The target is methylated-DNA--[protein]-cysteine S-methyltransferase from Pseudomonadota.

Target sequence: MKVYQARLVTPFAVLGILTDHEQLTGIDFLPVEATALEPQSLFAREVCAQLQAYLADSQFRFELPLLPRGTPYQQKVWQALLKIPAGQSESYGALASQLGSAPRAIGQACGANPIPVIIPCHRVLGKDGLGGFMNHSDGGALKIKRWLLEHEHVQLRPAG

Starting minibinder sequence: DEALREFLKFQGRMFQRRLAKFLRDAKESGDSFEEIFERFKDLLKRFRKNFKISYKVFLKENQ

Predicted structure:
């Protein structure tokens, strides 16, 4: 059982905040019915404050120490994701070319992203639509991805 | 007072980490001095904005 340092209510999910000292290690999408939890530390409070600022203004830029645990390859992909600004998107293929990789491997690394929203895996799109998004129990993963992209004013096109 | 001191110490640690990251990124970027200086001004502006947000929350919780 995970010990969240905060549970932040948002329009699309309750965000479970996981930290290791003063570094952010994870954000879980919990059902909208999950109980809020006030931040349990100064760092968790800072994380929640910045998430709330992002909810109020999709152009807010997160400035938080991150410790996403994963393989060196996953870390490389997540670092590339962090460079995609709000309001923009990248394709899986474009990222694959940038990193000398393949689109399916990019997709797997995006799905393994332990800190969604802040590491913006939602800004990576498939050729013919949203592509995939992290596993979620309620509301469907793609509904959350769509919410975030619409919040950021990313234009979504079903076909060329 | 003691809560405020802890808050300020925390904000100081956050700034130090931001500055350390900035210096590493600047060294690795190959950007001109003017570009680096503009990014430093932007870092200060963003830190001030974030500090104001965090301070408002701190005041709310310590009233």
């Amino acid at each position: 059982m995970k010990v969240y340092q905060a549970r932040l209510v948002t329009p699309f999910a309750v965000l479970g905040i996981l930290t290791d000292h003063e570094q952010l290690t994870g954000i879980d999408f919990l059902p909208v019915e999950a109980t809020a939890l006030e931040p349990q530390s100064l760092f968790a409070r800072e994380v929640c404050a910045q998430l709330q600022a992002y909810l109020a203004d999709s152009q807010f830029r997160f400035e938080l120490p991150l410790l996403p645990r994963g393989t060196p390859y996953q870390q490389k992909v997540w670092q590339a994701l962090l460079k995609i600004p709000a309001g923009q998107s990248e394709s899986y293929g474009a990222l694959a070319s940038q990193l000398g990789s393949a689109p399916r491997a990019i997709g797997q690394a995006c799905g393994a992203n332990p800190i969604p929203v802040i590491i913006p895996c939602h800004r990576v799109l498939g050729k013919d639509g949203l592509g995939g998004f992290m596993n979620h129990s309620d509301g469907g993963a793609l509904k959350i991805k769509r919410w975030l992209l619409e919040h950021e004013h990313v234009q979504l096109r079903p076909a060329g | 007072d003691e809560a405020l001191r802890e808050f300020l110490k925390f904000q100081g640690r956050m700034f130090q980490r931001r500055l350390a990251k900035f210096l590493r990124d600047a060294k690795e970027s190959g950007d001109s001095f003017e570009e680096i200086f503009e990014r430093f001004k932007d870092l200060l502006k963003r830190f001030r904005k974030n500090f104001k947000i965090s301070y408002k929350v701190f005041l709310k919780e310590n009233q």

Every structure and outcome here is a computed prediction, and none comes from measurement.

## Round 1: Positions 10, 50 and 57

What happens when the starting binder takes p.Phe10His, p.Asn50Arg and p.Val57Ala together?

Result: By the model, it is far less likely to bind, so the starting design remains the current lead. Binder Phe10 originally rests against target Glu22, Leu42, Phe43 and Glu46, while binder Asn50 meets target Phe60 and binder Val57 meets target Arg45. The variant cannot be placed reliably on the target, and this round alone cannot say which swap is responsible.

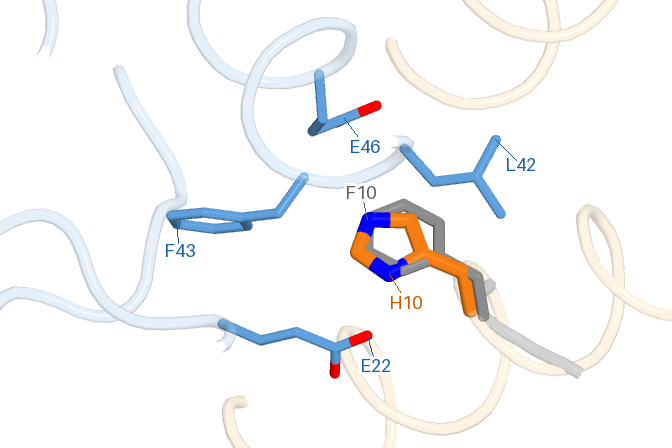
The p.Phe10His swap, laid onto the earlier pose, with the old side chain gray, the new one orange, and target Glu22, Leu42, Phe43 and Glu46 blue. Each close-up shows one of several predicted models, with close polar atoms joined by dashes; a bond that most other predictions lack is treated as absent in the text.

## Round 2: Positions 10, 11 and 61

How does the combination of p.Phe10Val, p.Gln11Arg and p.Glu61Trp fare?

Result: Predicted binding becomes far less likely, and the swaps are dropped. In the current lead, binder Gln11 grazes target Glu46, and binder Glu61 forms a salt bridge with target Arg45. No dependable pose emerges afterward. Valine may be too short to replace the Phe10 ring, though the other swaps could contribute.

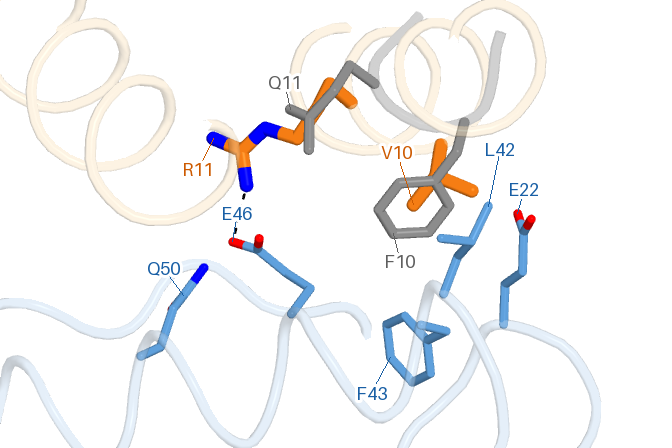
The p.Phe10Val and p.Gln11Arg swaps with target Glu22, Leu42, Phe43, Glu46 and Gln50.

## Round 3: Position 10

What does p.Phe10His do on its own?

Result: This swap alone makes the design far less likely to bind in the model, and the current lead stays. Again the binder finds no convincing placement. Histidine keeps a ring but is smaller and more polar, which suggests that target Leu42 and Phe43 need the broad hydrophobic face of phenylalanine.

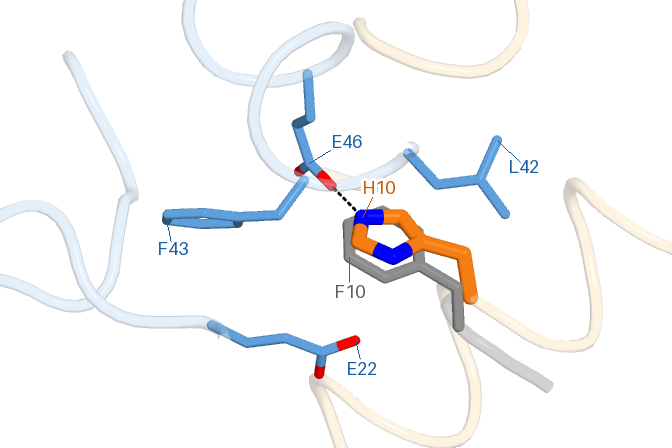
The p.Phe10His swap with target Glu22, Leu42, Phe43 and Glu46.

## Round 4: Position 18

What follows from reversing a charge with p.Arg18Glu?

Result: The model rates the variant less likely to bind, so it is set aside. Binder Arg18 forms a salt bridge with target Glu63, whereas glutamate lies against that residue with the same negative charge. Binder Gln11 gains a hydrogen bond to target Glu46, and binder Met14 reaches target Leu64, but these apparently do not repay the lost bridge.

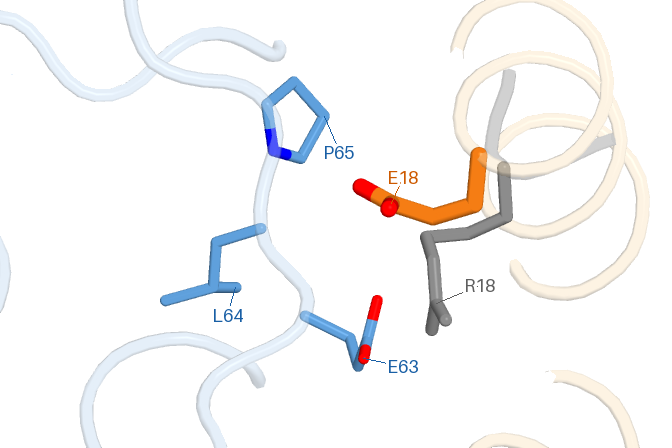
The p.Arg18Glu swap with target Glu63, Leu64 and Pro65.

## Round 5: Position 6

How does the design respond to a new aromatic ring, p.Glu6Phe?

Result: It is far less likely to bind, according to the model, and Glu6 is retained. This binder glutamate only brushes target Leu42, yet with phenylalanine there is no trustworthy pose. So light a contact does not explain so large a loss.

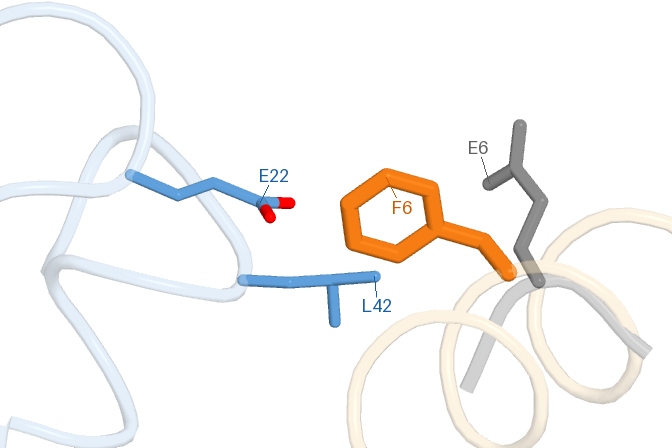
The p.Glu6Phe swap, laid onto the earlier pose, with target Glu22 and Leu42.

## Round 6: Position 61

What comes of trimming a charged side chain with p.Glu61Ala?

Result: The model finds binding more likely, and this variant becomes the current lead. Binder Glu61, near the end of the second helix, forms a salt bridge with target Arg45 but also sits near the negative target Glu38. Alanine keeps only a faint touch on Arg45. The acid may cost more, in shed water or nearby like charge, than its bridge returns.

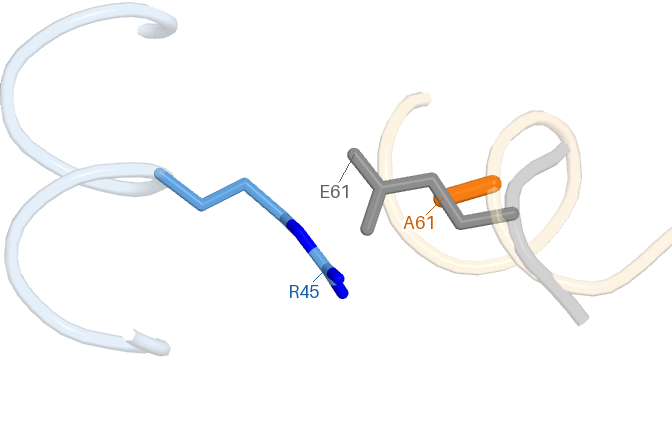
The p.Glu61Ala swap with target Arg45.

## Round 7: Position 55

Does removing a hydroxyl group through p.Tyr55Phe matter?

Result: The variant is about as likely to bind as the current lead, by the model, and is not adopted. Neither ring makes lasting contact with the target from this spot on the binder's second helix, so the hydroxyl probably contributes little to the interface.

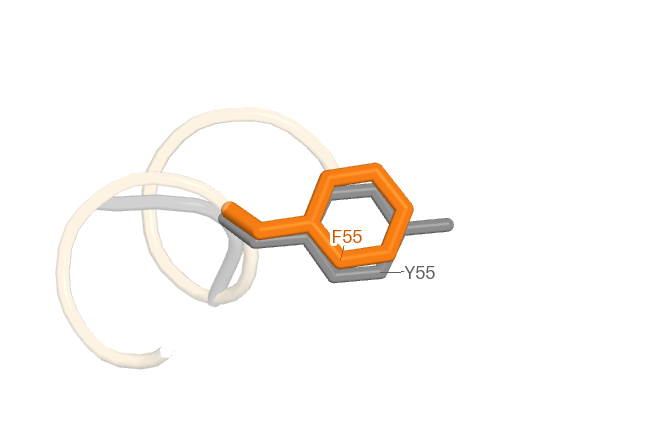
The p.Tyr55Phe swap, with no target residue near enough to draw.

## Round 8: Positions 17, 53 and 58

Where do p.Arg17Glu, p.Ile53Ser and p.Phe58Trp take the design?

Result: Binding is computed to be far less likely, and the current lead stands. Beforehand, binder Arg17 hydrogen-bonds to the backbone of target Glu22 and leans on target Pro65. Binder Ile53 lies against target Phe60, and binder Phe58 skims target Arg45. The variant has no reliable pose. Losing the hydrogen bond or the hydrophobic contact could matter, but the effects cannot be separated.

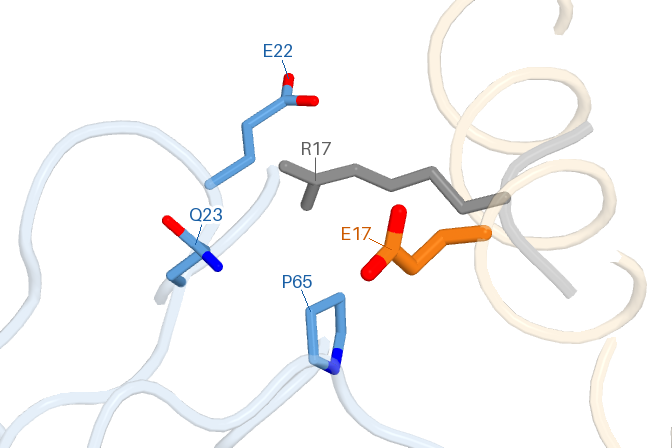
The p.Arg17Glu swap with target Glu22, Gln23 and Pro65.

## Round 9: Position 18

What about a neutral, polar side chain, as in p.Arg18Gln?

Result: The model makes this design far less likely to bind, so arginine stays. The salt bridge to target Glu63 gives way to a glancing contact, again suggesting that the positive charge matters. The contacts do not explain why the drop exceeds that for glutamate, which is tested on a different lead.

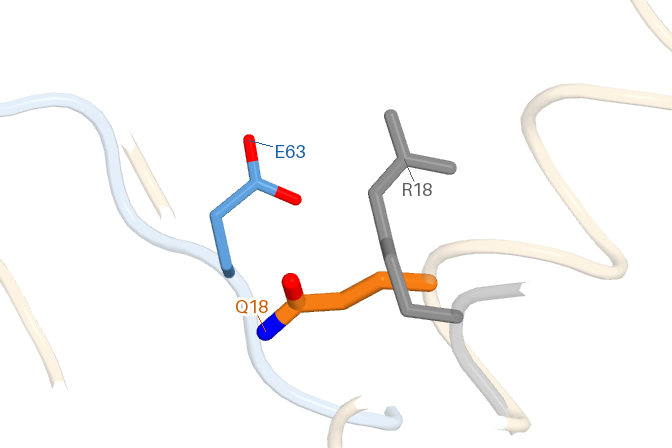
The p.Arg18Gln swap with target Glu63.

## Round 10: Position 61

How does a short acid, introduced by p.Ala61Asp, compare with alanine?

Result: Aspartate leaves the design less likely to bind in the prediction, and alanine is kept. A faint contact with target Arg45 becomes close packing and a salt bridge. Both acids therefore make this bridge and both trail alanine, perhaps because pairing charges here does not repay the cost of drawing them out of water.

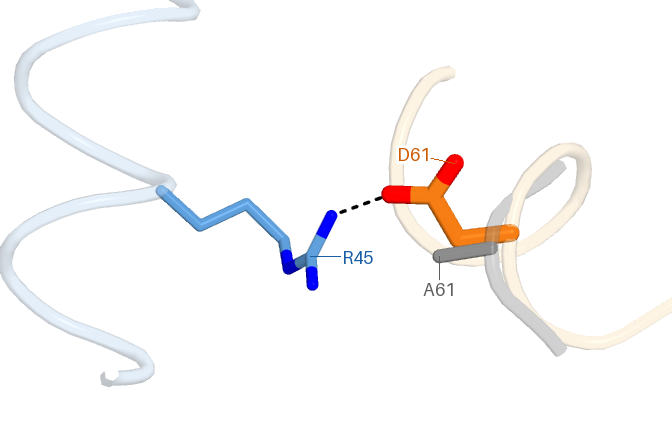
The p.Ala61Asp swap with target Arg45.

## Round 11: Positions 9, 18 and 36

What is the joint effect of p.Lys9Glu, p.Arg18Met and p.Ile36Val?

Result: By the model, binding is less likely, and none is carried forward. Binder positions 9 and 36 have no persistent target contact before or after. Binder Met18 still lies along target Glu63 but cannot form a salt bridge. That loss is the likeliest cause, although it is not isolated here.

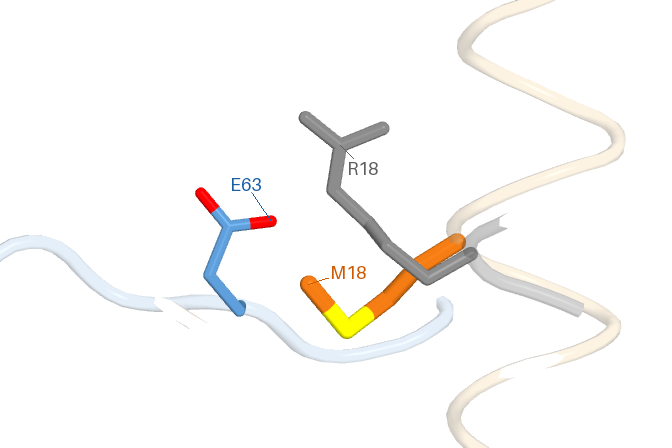
The p.Arg18Met swap with target Glu63.

## Round 12: Position 53

What does a larger side chain do in p.Ile53Tyr?

Result: The design becomes far less likely to bind, the model predicts, and isoleucine remains. Binder Ile53 sits against target Phe60, whereas tyrosine meets target Ala49 instead. The long, polar-tipped ring probably cannot occupy the space that suits a compact, branched hydrophobic group.

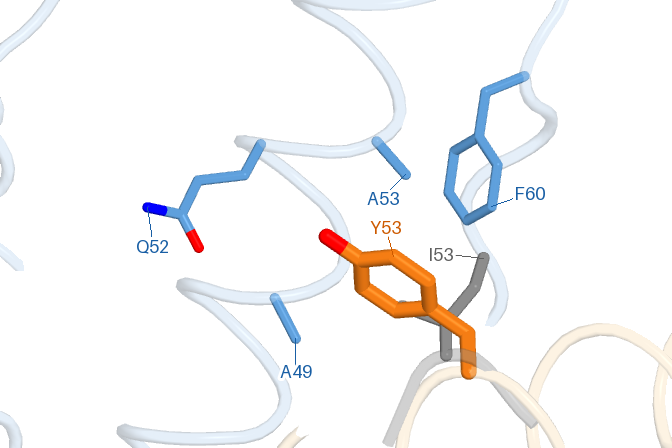
The p.Ile53Tyr swap with target Ala49, Gln52, Ala53 and Phe60.

## Round 13: Position 50

How does p.Asn50Thr, an exchange of small polar residues, turn out?

Result: It is more likely to bind by the model's estimate, and Thr50 joins Ala61 in the current lead. Threonine keeps the contact with target Phe60 and adds target Glu63. Its methyl group may suit the aromatic neighbor better than an amide does.

Nearby contacts shift too. Binder Arg18 trades its salt bridge with target Glu63 for a hydrogen bond to that residue's backbone, binder Ile53 reaches target Ala49, and binder Arg46 stops pressing against target Arg61.

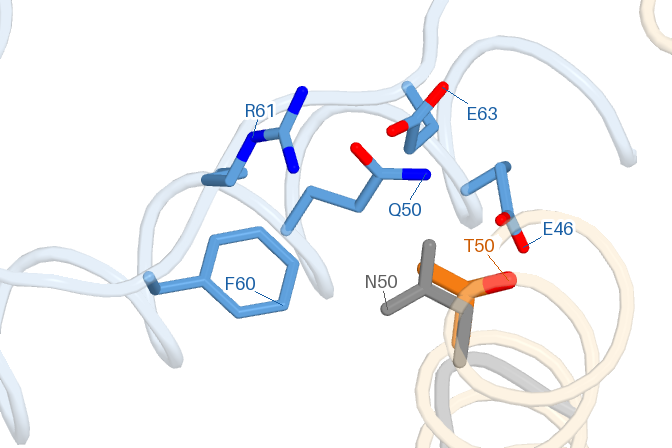
The p.Asn50Thr swap with target Glu46, Gln50, Phe60, Arg61 and Glu63.

## Round 14: Positions 17, 20 and 33

What do p.Arg17Trp, p.Ala20Gln and p.Phe33Glu do as a set?

Result: Together they make predicted binding more likely, and all three enter the current lead. Binder Trp17 gives up arginine's hydrogen bond to the target Glu22 backbone, keeps target Pro65 and spreads onto target Glu63 and Leu64. Binder Arg18 loses its backbone hydrogen bond and is again salt-bridged to target Glu63.

Binder positions 20 and 33 make no sustained target contact in either design. The broad indole covering the target loop is thus a plausible explanation, but no variant tests it alone.

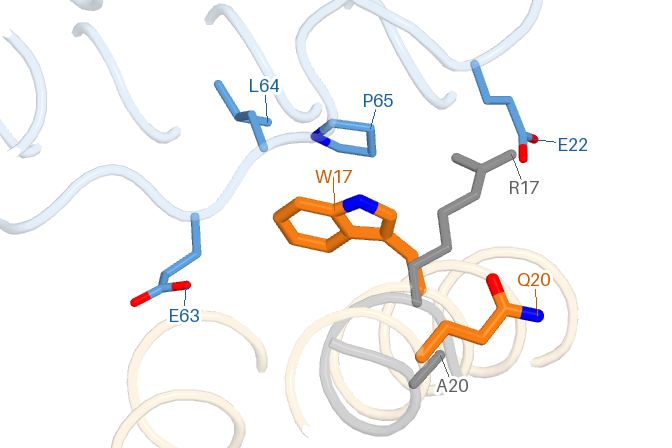
The p.Arg17Trp and p.Ala20Gln swaps with target Glu22, Glu63, Leu64 and Pro65.

## Round 15: Position 14

What happens when p.Met14Gly removes a side chain?

Result: The model judges binding far less likely, leaving the current lead in place. Binder Met14 nestles among target Glu22, Phe43 and Pro65, and the glycine variant has no credible placement. Glycine probably leaves a hydrophobic gap and may also loosen the binder's first helix.

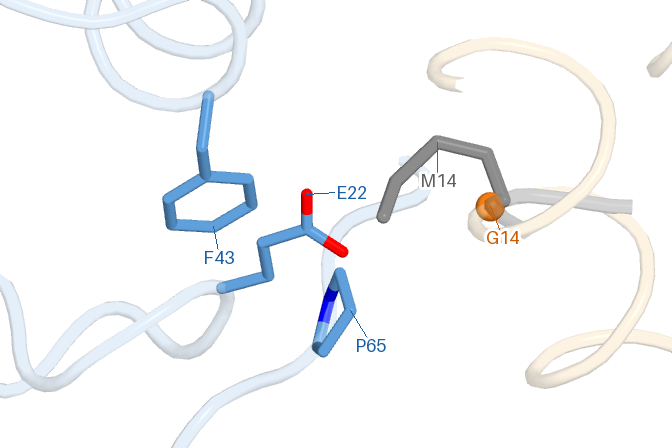
The p.Met14Gly swap, laid onto the earlier pose, with target Glu22, Phe43 and Pro65.

## Round 16: Positions 11, 18 and 53

How do p.Gln11His, p.Arg18Asn and p.Ile53Leu play out?

Result: This variant is less likely to bind in the model and is passed over. Binder His11 only grazes target Glu46, where glutamine makes a hydrogen bond, and binder Asn18 loses the salt bridge to target Glu63. Binder Leu53 leaves target Phe60 for light contact with target Ala49 and Ala53. Binder Arg13 also loses its packing against target Glu22. Any of these losses could contribute.

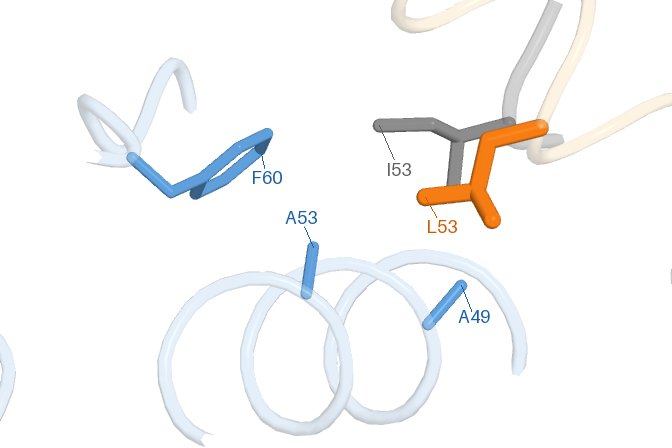
The p.Ile53Leu swap with target Ala49, Ala53 and Phe60.

## Round 17: Positions 10, 13 and 18

What should we expect from p.Phe10Ile, p.Arg13Asp and p.Arg18Lys?

Result: Binding is far less likely, by the model, and the current lead is unchanged. The binder adopts a different pose. Its Ile10 meets target Arg45 instead of the patch around target Phe43, its Asp13 lies against target Leu42 without arginine's bridge to target Glu22, and its Lys18 pairs with target Glu46 rather than Glu63. These new contacts apparently cannot replace the original arrangement, though no single swap can be blamed.

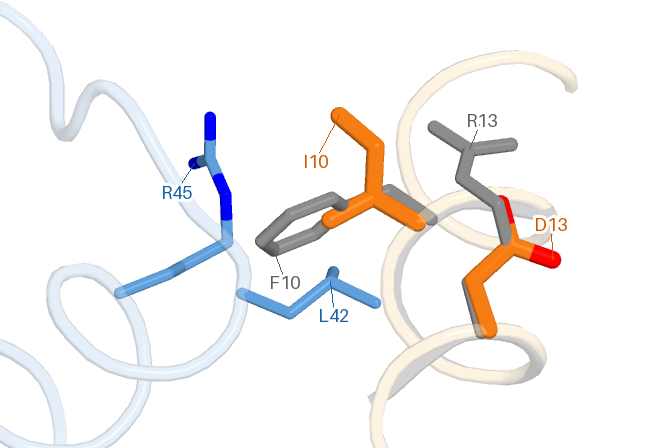
The p.Phe10Ile and p.Arg13Asp swaps, with the old binder laid onto the new pose, beside target Leu42 and Arg45.

## Round 18: Position 14

What does adding a positive charge through p.Met14Arg bring?

Result: The prediction is a design less likely to bind, so methionine stays. Arginine forms a salt bridge with target Glu46 but gives up methionine's contacts with target Glu22, Phe43 and Pro65. As with glycine, the loss of hydrophobic filling is the probable cost.

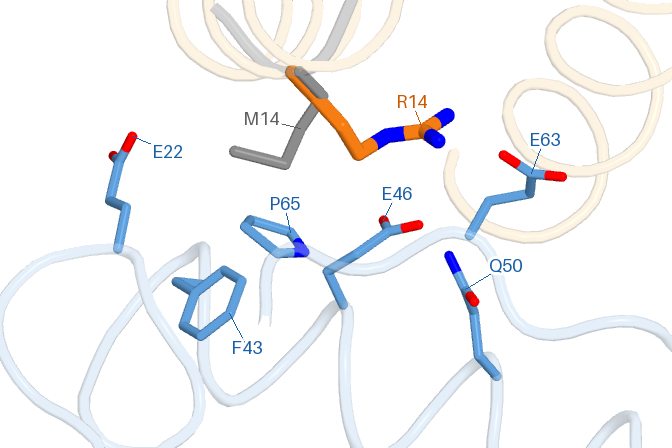
The p.Met14Arg swap with target Glu22, Phe43, Glu46, Gln50, Glu63 and Pro65.

## The final design

The best design overall is the lead from round 14, carrying p.Arg17Trp, p.Ala20Gln, p.Phe33Glu, p.Asn50Thr and p.Glu61Ala. By the model, it is far more likely to bind than the starting design, and its interface is predicted with confidence.

Final sequence: DEALREFLKFQGRMFQWRLQKFLRDAKESGDSEEEIFERFKDLLKRFRKTFKISYKVFLKANQ

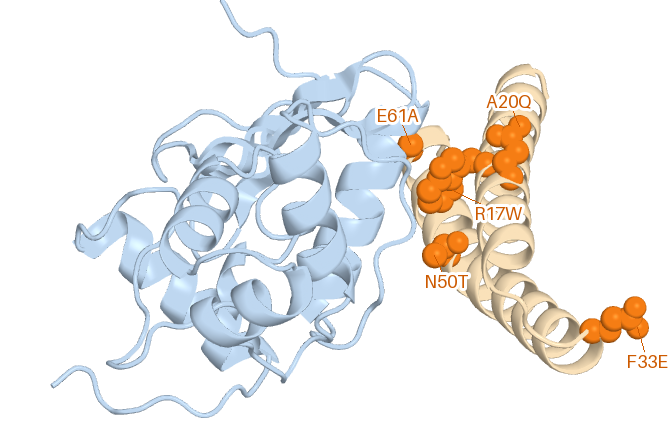
The whole final complex, with the target pale blue, the binder pale orange and the side chains that differ from the start as orange spheres.

## What does this target want from a binder?

On the binder's first helix, the predictions favor a hydrophobic center: aromatic Phe10 against target Leu42 and Phe43, and flexible Met14 against target Phe43 and Pro65. They also favor the long, positive Arg18 beside target Glu63. Trp17 covers the target loop from Glu63 to Pro65, though its support comes from a combined swap. Binder Gln11 and Arg13 add polar links to target Glu46 and Glu22, respectively, but neither is tested alone.

On the second helix, the predictions favor compact, branched Thr50 and Ile53 against target Phe60, and alanine over an acid at position 61. Binder Arg46, Ser54 and Val57 meet target Glu63, Glu46 and Arg45, respectively, with their individual worth unknown.

The predictions argue against shrinking binder Phe10 or making it polar, putting glycine or arginine at 14, removing the positive charge at 18, and placing phenylalanine at 6 or tyrosine at 53. They also discourage adding a salt bridge for its own sake, since the new bridges at binder positions 14 and 61 both come with a lower predicted likelihood of binding.